# Nanobody substitutions at the surface of a T-cell receptor alpha variable domain

The target was the T-cell receptor alpha chain V region CTL-F3, from Muroidea.

Target sequence: MNMRPDTCSVLVLLLMLRRNNGDSVTQTEGLVTLTEGLPVMLNCTYQSTYSPFLFWYVQHLNEAPKLLFKSFTDNKRPEHQGFHATLHKSSSSFHLQKSSAQLSDSALYYCALSNAGAKLTFGGGTRLTVRP

Starting nanobody: DVQLVESGGGLVQPGGSLRLSCAASGRTISKYAMGWFRQAPGKEREFIGAISRSGTAYYYALSEKGRFTISRDNSKNTLYLQMNSLRPEDTAVYYCAADDSGGDLGYFYAYWGQGTLVTVSS

A model of the two together, with the target as the first chain:
């Protein structure tokens, strides 16, 4: 090919759209052990470019992961099992909370984010163990 | 609700190939954007690739370009992941997932399979 097509405007547009390689989700605790009845607080912070959606997933032993919470959902829905999370853009956080831990809450919890595309970026996960 | 079951995992030598299946029941997969994810031991779950609900668009993680191919067979209600030129770092549990946004692209994956283990080792 001796002629190079002029893609200057396309290339500039791609560079301006900037890859999302910097997207990350941090769950600072890999393991949280609580006595039944105590408050639950699972940490999630993130770094993202534009208008992220945040999610919490739960995966019980030998079960498939299940979507537990979305950043745009009302906290008081029954499917949340008493969990709630609020997206705080100022601190880039989406912490998962519950006022009183139940034995059935023992599971792996993943925080994840999406930036208006097919990709979903996960945190490292937090194993919650609730004991009597 | 759609239920998803992955299969086809196993032990394979480096450089080998493997095709994973994700069989759906309860609902047809043509109603969902679908994705493949994996989680290696001690690593974060990562996105591999996705197919739009309409089936007109495919998305792959940059690191997997050219080695992995997603396909869908609506008549068998099954999603596939063809993996070629496998490497030890491809060892992971592989998951399929279905988006519940109602849109064409996968924004939030609400339904997941239990996973199938792929081990790439000599």
């Amino acid at each position: 090919m001796n002629m190079r097509p002029d893609t200057c405007s396309v290339l500039v547009l791609l560079l301006m759209l900037r890859r999302n390689n910097g997207d990350s989700v941090t769950q600072t605790e890999g393991l949280v052990t609580l006595t039944e009845g105590l408050p639950v607080m699972l940490n999630c912070t993130y770094q993202s470019t534009y208008s992220p959606f945040l999610f919490w997933y739960v995966q019980h032993l030998n079960e498939a992961p299940k979507l537990l919470f979305k950043s745009f959902t009302d906290n008081k829905r029954p499917e949340h099992q008493g969990f709630h999370a609020t997206l705080h853009k100022s601190s880039s956080s989406f912490h998962l909370q519950k006022s009183s831990a139940q034995l059935s809450d023992s599971a792996l919890y993943y925080c994840a984010l999406s930036n208006a595309g097919a990709k979903l970026t996960f945190g490292g996960g937090t194993r919650l163990t609730v004991r009597p | 609700d759609v239920q998803l079951v992955e299969s086809g995992g196993g032990l394979v030598q480096p450089g080998g190939s493997l095709r994973l299946s994700c069989a759906a029941s309860g609902r047809t997969i043509s109603k969902y954007a679908m994705g493949w994810f994996r989680q290696a031991p001690g690593k974060e779950r990562e996105f591999i690739g996705a197919i739009s609900r309409s089936g007109t668009a495919y998305y792959y993680a940059l690191s997997e370009k050219g080695r992995f191919t997603i396909s869908r067979d609506n008549s068998k209600n099954t999603l596939y992941l063809q993996m070629n030129s496998l490497r030890p770092e491809d060892t992971a549990v592989y998951y399929c997932a279905a988006d519940d946004s109602g849109g064409d692209l996968g924004y939030f994956y609400a339904y997941w399979g239990q996973g199938t283990l792929v081990t790439v080792s000599s």

The structures and all effects on binding described here were computed predictions, not measurements.

## CDR3 positions 108 to 110 and the CDR2 flank

Round 1 put leucine in place of Phe108, isoleucine in place of Tyr109 and tryptophan in place of Ala110, all in the binder's CDR3 (numbered sequentially along each chain). The result was a large predicted loss against the starting design. Phe108 had rested against target Phe55, Leu67, Lys70 and Phe72, and Ala110 against target Leu67. Tyr109 had touched target Leu120 and hydrogen-bonded to target Tyr57 and Ala118. The variant could not be placed reliably, and no single substitution could be blamed.

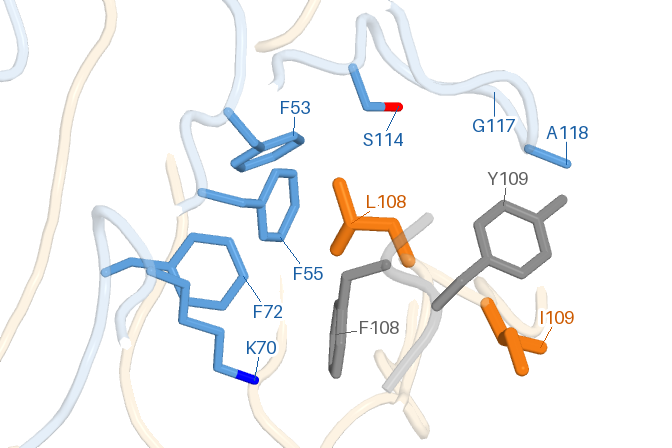
Leucine in place of Phe108 and isoleucine in place of Tyr109, with old side chains gray, new ones orange, and target residues, including Phe55, Lys70, Phe72 and Ala118, blue. Here and below, any dashes link polar atoms that lie close in one sampled model; the discussion ignores those that don't recur across predictions.

With isoleucine in place of Ala50 in CDR2, round 2 came out behind in the prediction. The alanine had only grazed target Ala118. A branched side chain may have been too bulky there, although no dependable model of the new complex emerged to show it.

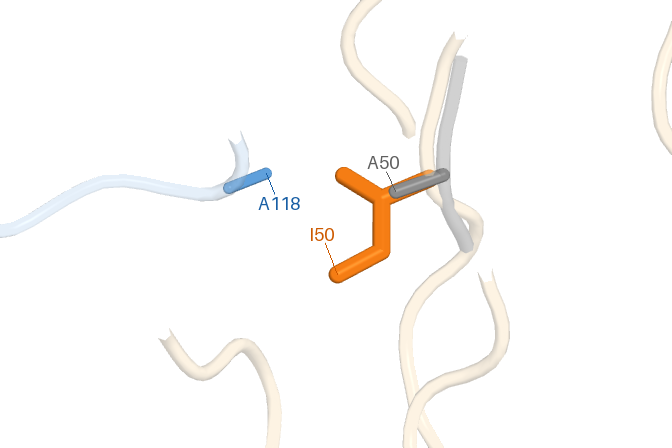
Isoleucine in place of Ala50, overlaid on the earlier design's pose beside target Ala118.

Round 3 tried phenylalanine in place of Tyr59, also in CDR2, and predicted binding was sharply reduced. The tyrosine had leaned on target Ala118, whereas the variant's position was uncertain. Only a hydroxyl was removed, and it had shown no hydrogen bond to the target, so the contacts did not explain the loss.

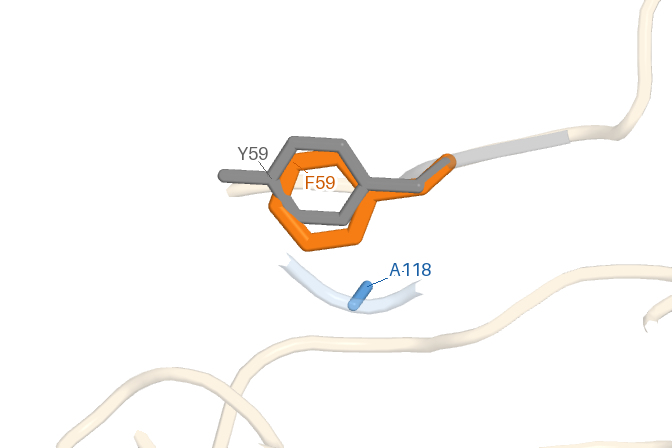
Phenylalanine in place of Tyr59, superimposed on the earlier pose near target Ala118.

Round 4 combined serine in place of Ala50, phenylalanine in place of Tyr109 and glycine in place of Ala110. This binder was predicted to bind far more weakly and had no clear docking geometry. Phenylalanine lacked the hydroxyl that had bonded to the backbone of target Ala118, and glycine lacked the methyl that had met target Leu67. Either could have mattered, as could the more polar serine. The starting design remained the running best.

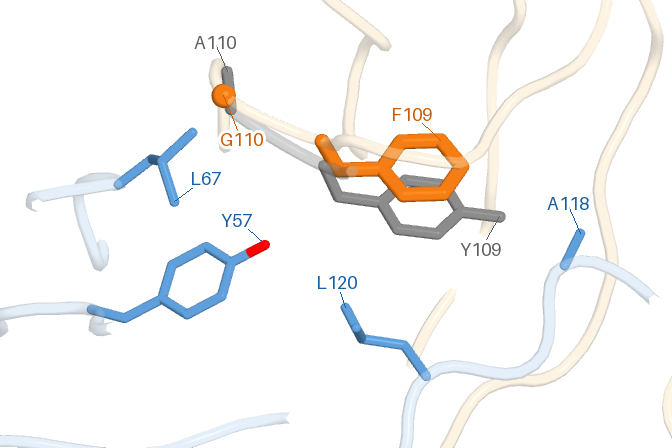
Phenylalanine in place of Tyr109 and glycine in place of Ala110, with target Tyr57, Leu67, Ala118 and Leu120.

## CDR3 position 107 and its surroundings

In round 5, leucine in place of Tyr107 in CDR3 gave a large predicted gain and became part of the running best. The tyrosine had offered only a main-chain hydrogen bond to target Ser114. Leucine kept that bond and added packing against target Phe53, Phe72 and Ala116. Its compact, nonpolar side chain probably fitted this hydrophobic patch better than a long ring with a polar tip.

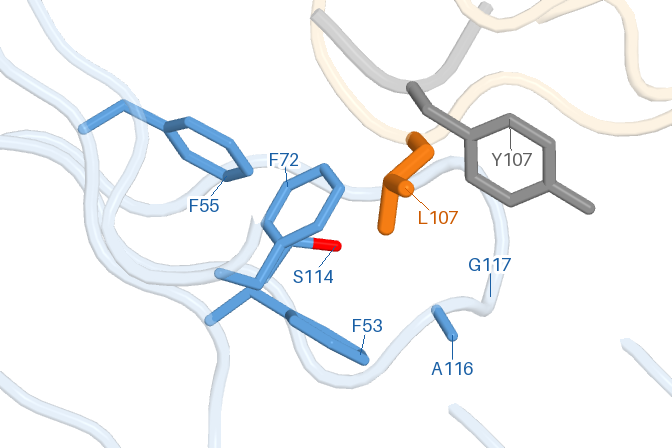
Leucine in place of Tyr107, among target Phe53, Phe55, Phe72, Ser114 and Ala116.

Round 6 introduced valine in place of Ala50, tryptophan in place of Tyr59 and serine in place of Phe108. Together they were expected to hurt badly, and the binding mode was left unresolved. Both CDR2 substitutions added bulk near target Ala118, with Tyr59 having also reached target Leu13 in the running best. Serine removed the ring that had covered target Phe55, Leu67, Lys70 and Phe72. Crowding and lost hydrophobic contact were both plausible causes.

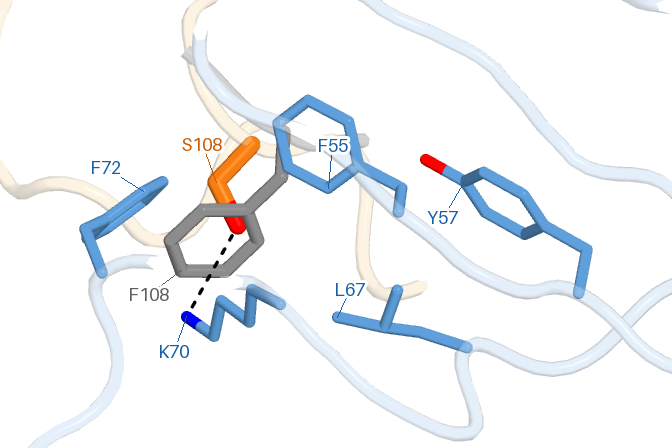
Serine in place of Phe108, shown with target Phe55, Tyr57, Leu67, Lys70 and Phe72.

Round 7 placed proline in place of Leu107, valine in place of Phe108 and tryptophan in place of Tyr109. It fell far behind in the prediction, without a trustworthy arrangement of the chains. Proline restricts the backbone and has no amide hydrogen, so it may have disrupted the bond to target Ser114. Valine offered less surface, and tryptophan could hardly have reproduced tyrosine's bond to target Ala118. These effects could not be separated.

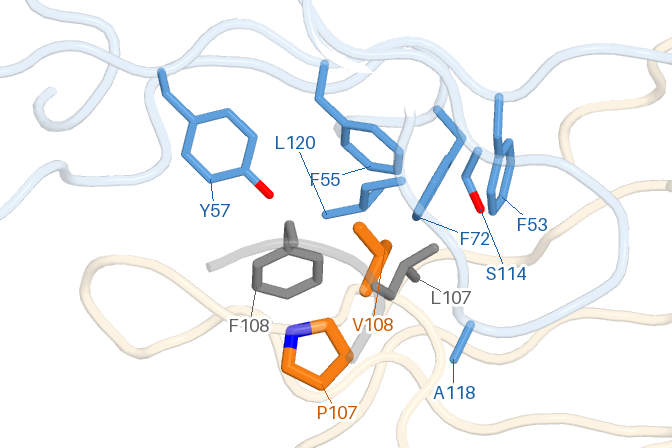
Proline in place of Leu107 and valine in place of Phe108, near target Phe53, Phe55, Tyr57, Phe72 and Ser114.

Round 8 used proline in place of Gly106 in CDR3, and predicted binding was improved. The glycine's main chain had hydrogen-bonded to that of target Ala118, while proline laid its ring against the same residue. Elsewhere, binder Ala110 lost contact with target Leu67. The new packing, perhaps with a stiffer loop, apparently outweighed those losses, and Pro106 was carried forward with Leu107.

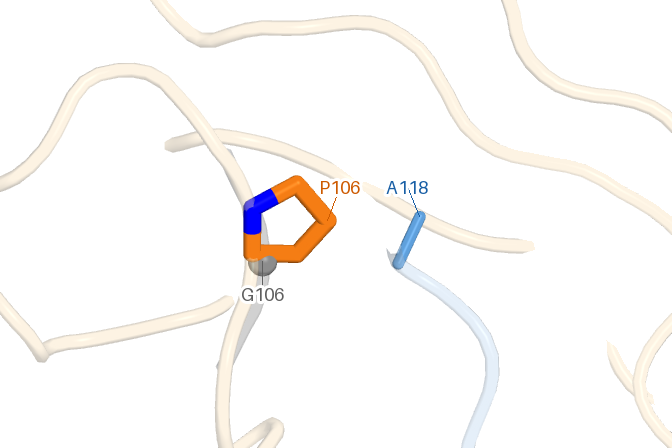
Proline in place of Gly106, next to target Ala118.

## The side chains facing target Ala116 to Leu120

Asparagine in place of the binder's Tyr109 brought a large predicted loss in round 9. Tyrosine had bonded through its main chain to target Tyr57 and through its hydroxyl to the backbone of target Ala118, while packing against target Ala118 and Leu120. The variant had no well-defined placement. Asparagine can form hydrogen bonds, but it was probably too short to reach the same partner or fill the ring's space.

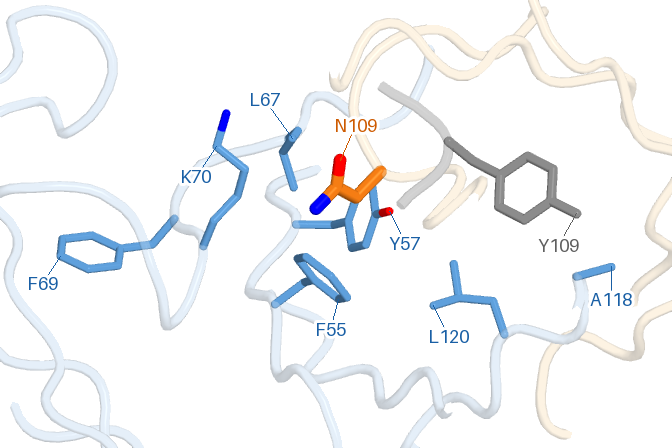
Asparagine in place of Tyr109, laid onto the earlier pose with target residues including Tyr57, Ala118 and Leu120.

Round 10 brought together leucine in place of Tyr59, valine in place of Leu105 and phenylalanine in place of Tyr109. Predicted binding was greatly reduced, and the new contacts could not be read with confidence. Tyr59 had touched target Ala118, Leu105 in CDR3 had just brushed target Ala116, and Tyr109 had bonded to the target backbone. The missing hydroxyl at position 109 was again a suspect, but it was not tested alone here.

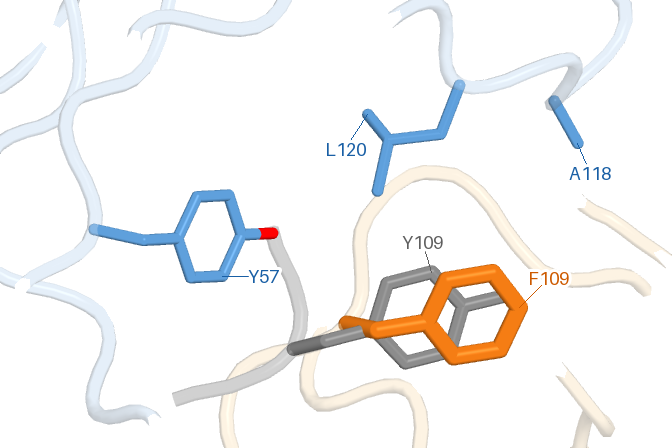
Phenylalanine in place of Tyr109, with target Tyr57, Ala118 and Leu120.

In round 11, the binder with valine in place of Ala50 was predicted to bind much more weakly. Valine turned a marginal touch on target Ala118 into real packing, but binder Tyr109 lost its own packing on that residue. Taken with the earlier isoleucine, this suggested that position 50 had little room for branching. An added contact can come at the expense of a more useful one.

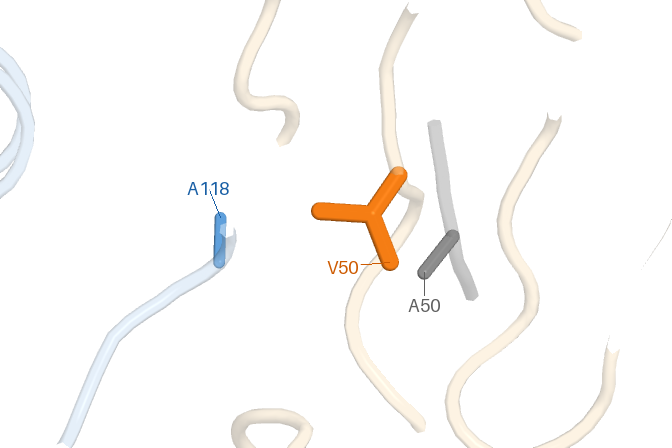
Valine in place of Ala50, beside target Ala118.

Threonine in place of Leu107, in round 12, was expected to hurt. The main-chain bond to target Ser114 survived, but the packing against target Phe53, Phe72 and Ala116 disappeared. A contact gained between binder Tyr59 and target Leu13 did not compensate. Like the original tyrosine, the small, polar threonine left the hydrophobic patch unengaged, which supported packing as the source of leucine's advantage.

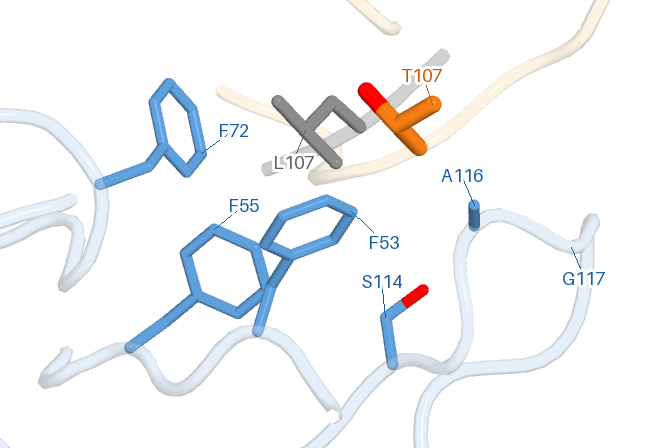
Threonine in place of Leu107, among target Phe53, Phe55, Phe72, Ser114 and Ala116.

Round 13 tested phenylalanine in place of Tyr109 on its own. The predicted loss was large, and no reliable bound structure was found. Phenylalanine kept the ring, and its main chain could in principle still have bonded to target Tyr57. The likeliest cause was therefore the missing hydroxyl and its bond to the backbone of target Ala118. The running best stayed as it had been since round 8.

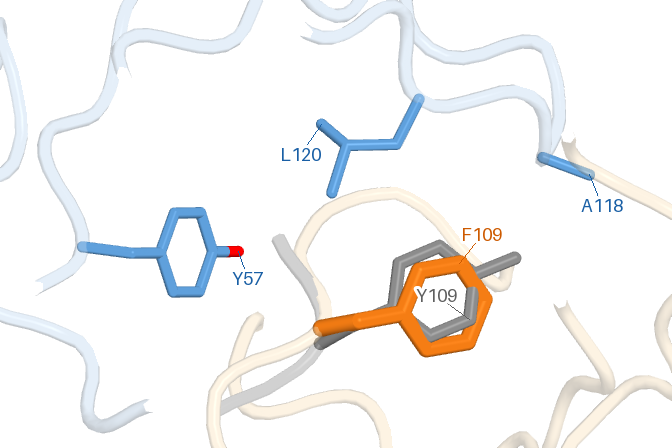
Phenylalanine in place of Tyr109, overlaid on the earlier pose with target Tyr57, Ala118 and Leu120.

## The wider CDR3 loop and the CDR2 edge

Round 14 made three CDR3 substitutions: glutamate in place of Asp100, lysine in place of Leu105 and valine in place of Phe108. It came out ahead in the prediction and became the running best. Asp100 had made no lasting target contact, whereas glutamate, longer by a methylene, formed salt bridges with target Lys70 and Arg77. Lys105 lay against target Gly117, replacing leucine's faint contact with target Ala116.

Val108 still met target Phe55, Lys70 and Phe72, but gave up target Leu67 and a main-chain bond that Phe108 had by then formed with target Tyr57. Binder Leu107 also lost its contact with target Phe72 and its bond to target Ser114. The charge pairing was an appealing explanation for the net gain, but none of the substitutions was isolated.

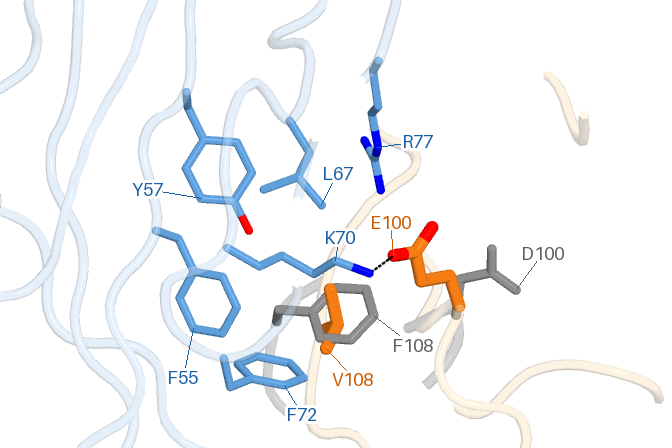
Valine in place of Phe108 and glutamate in place of Asp100, with target Phe55, Leu67, Lys70, Phe72 and Arg77.

With valine in place of Tyr109, round 15 finished far behind in the prediction, and the binder's orientation was uncertain. Valine had no hydroxyl for the backbone of target Ala118, and was probably too short to cover both that residue and target Leu120 as tyrosine had.

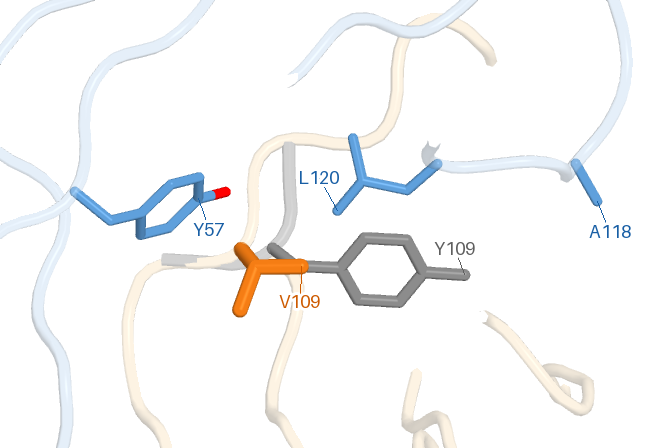
Valine in place of Tyr109, near target Tyr57, Ala118 and Leu120.

Round 16 put arginine in place of Tyr59 in CDR2, and predicted binding was essentially unchanged. Arginine made no persistent target contact, but binder Tyr58 took over the packing on target Ala118. Binder Pro106 moved from target Ala118 to target Phe53 and Phe72, while binder Leu107 let go of target Phe53. This rearrangement may have offset the loss of the tyrosine, which seemed dispensable in this background. The substitution was not kept.

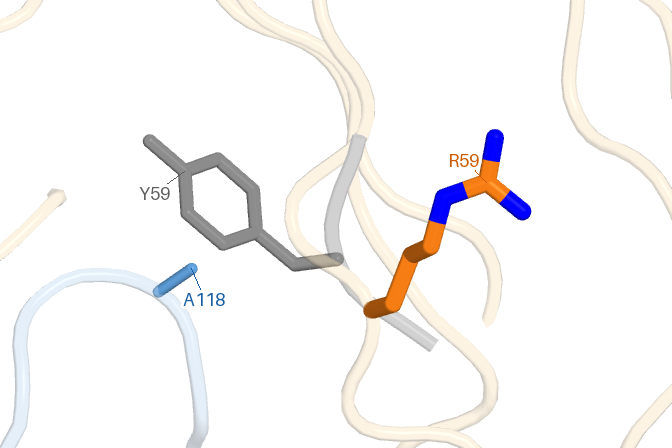
Arginine in place of Tyr59, shown with target Ala118.

In round 17, serine in place of Arg53 in CDR2 reduced predicted binding and was not carried forward. Neither residue touched the target consistently, so direct contacts offered no explanation.

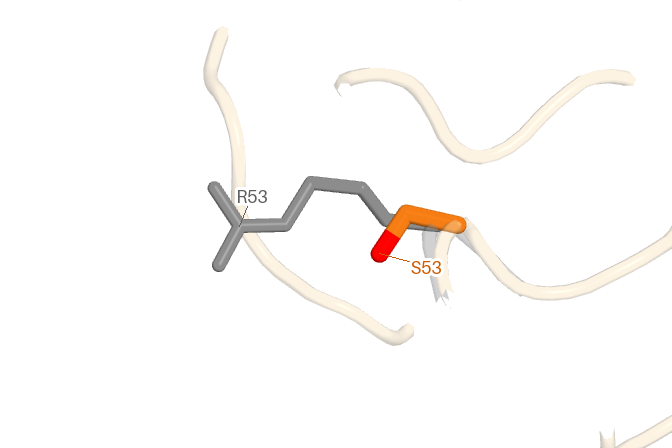
Serine in place of Arg53, with no target residue near enough to be drawn.

## The interface as a whole

The best design overall came from round 14 and carried Glu100, Lys105, Pro106, Leu107 and Val108. It was predicted to bind far more tightly than the starting nanobody, with a confidently modelled interface.

Final sequence: DVQLVESGGGLVQPGGSLRLSCAASGRTISKYAMGWFRQAPGKEREFIGAISRSGTAYYYALSEKGRFTISRDNSKNTLYLQMNSLRPEDTAVYYCAADESGGDKPLVYAYWGQGTLVTVSS

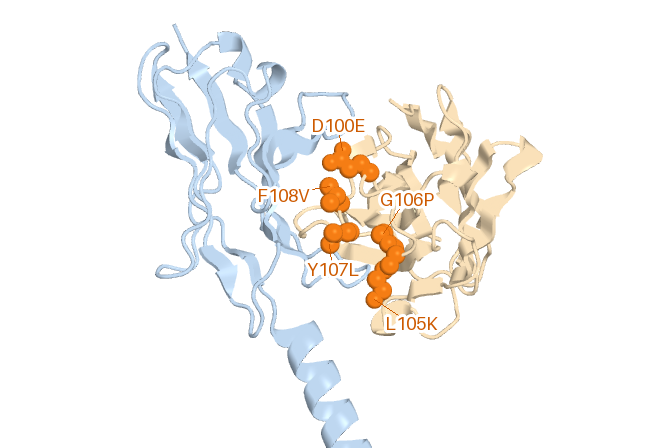
The whole final complex, with the target pale blue, the binder pale orange and the side chains that differ from the start as orange spheres.

The nanobody's framework supplied a broad contact surface that no round tested. Binder Phe37, Arg45 and Trp112 gathered around target Phe122, and binder Phe47 covered target Ala118 and Lys119. Hydrogen bonds joined binder Gln39 to target Tyr110 and binder Arg45 to target Gln59.

In the binder's CDR3, the predictions most consistently favored tyrosine at 109, with its ring against target Leu120 and its hydroxyl at the backbone of target Ala118. They also favored a nonpolar leucine at 107 beside target Phe53, and a rigid proline at 106 against target Ala118. Glutamate at 100, facing target Lys70 and Arg77, was favored as a set with lysine at 105 and valine at 108. Every running best kept a hydrophobic side chain at 108 against target Phe55 and Phe72.

In CDR2, the predictions favored a small alanine at 50 and retaining Arg53, while position 59 tolerated arginine in a late design but not phenylalanine in the starting one. They argued against branched side chains at 50, tyrosine or threonine at 107 and, above all, every tested replacement of Tyr109.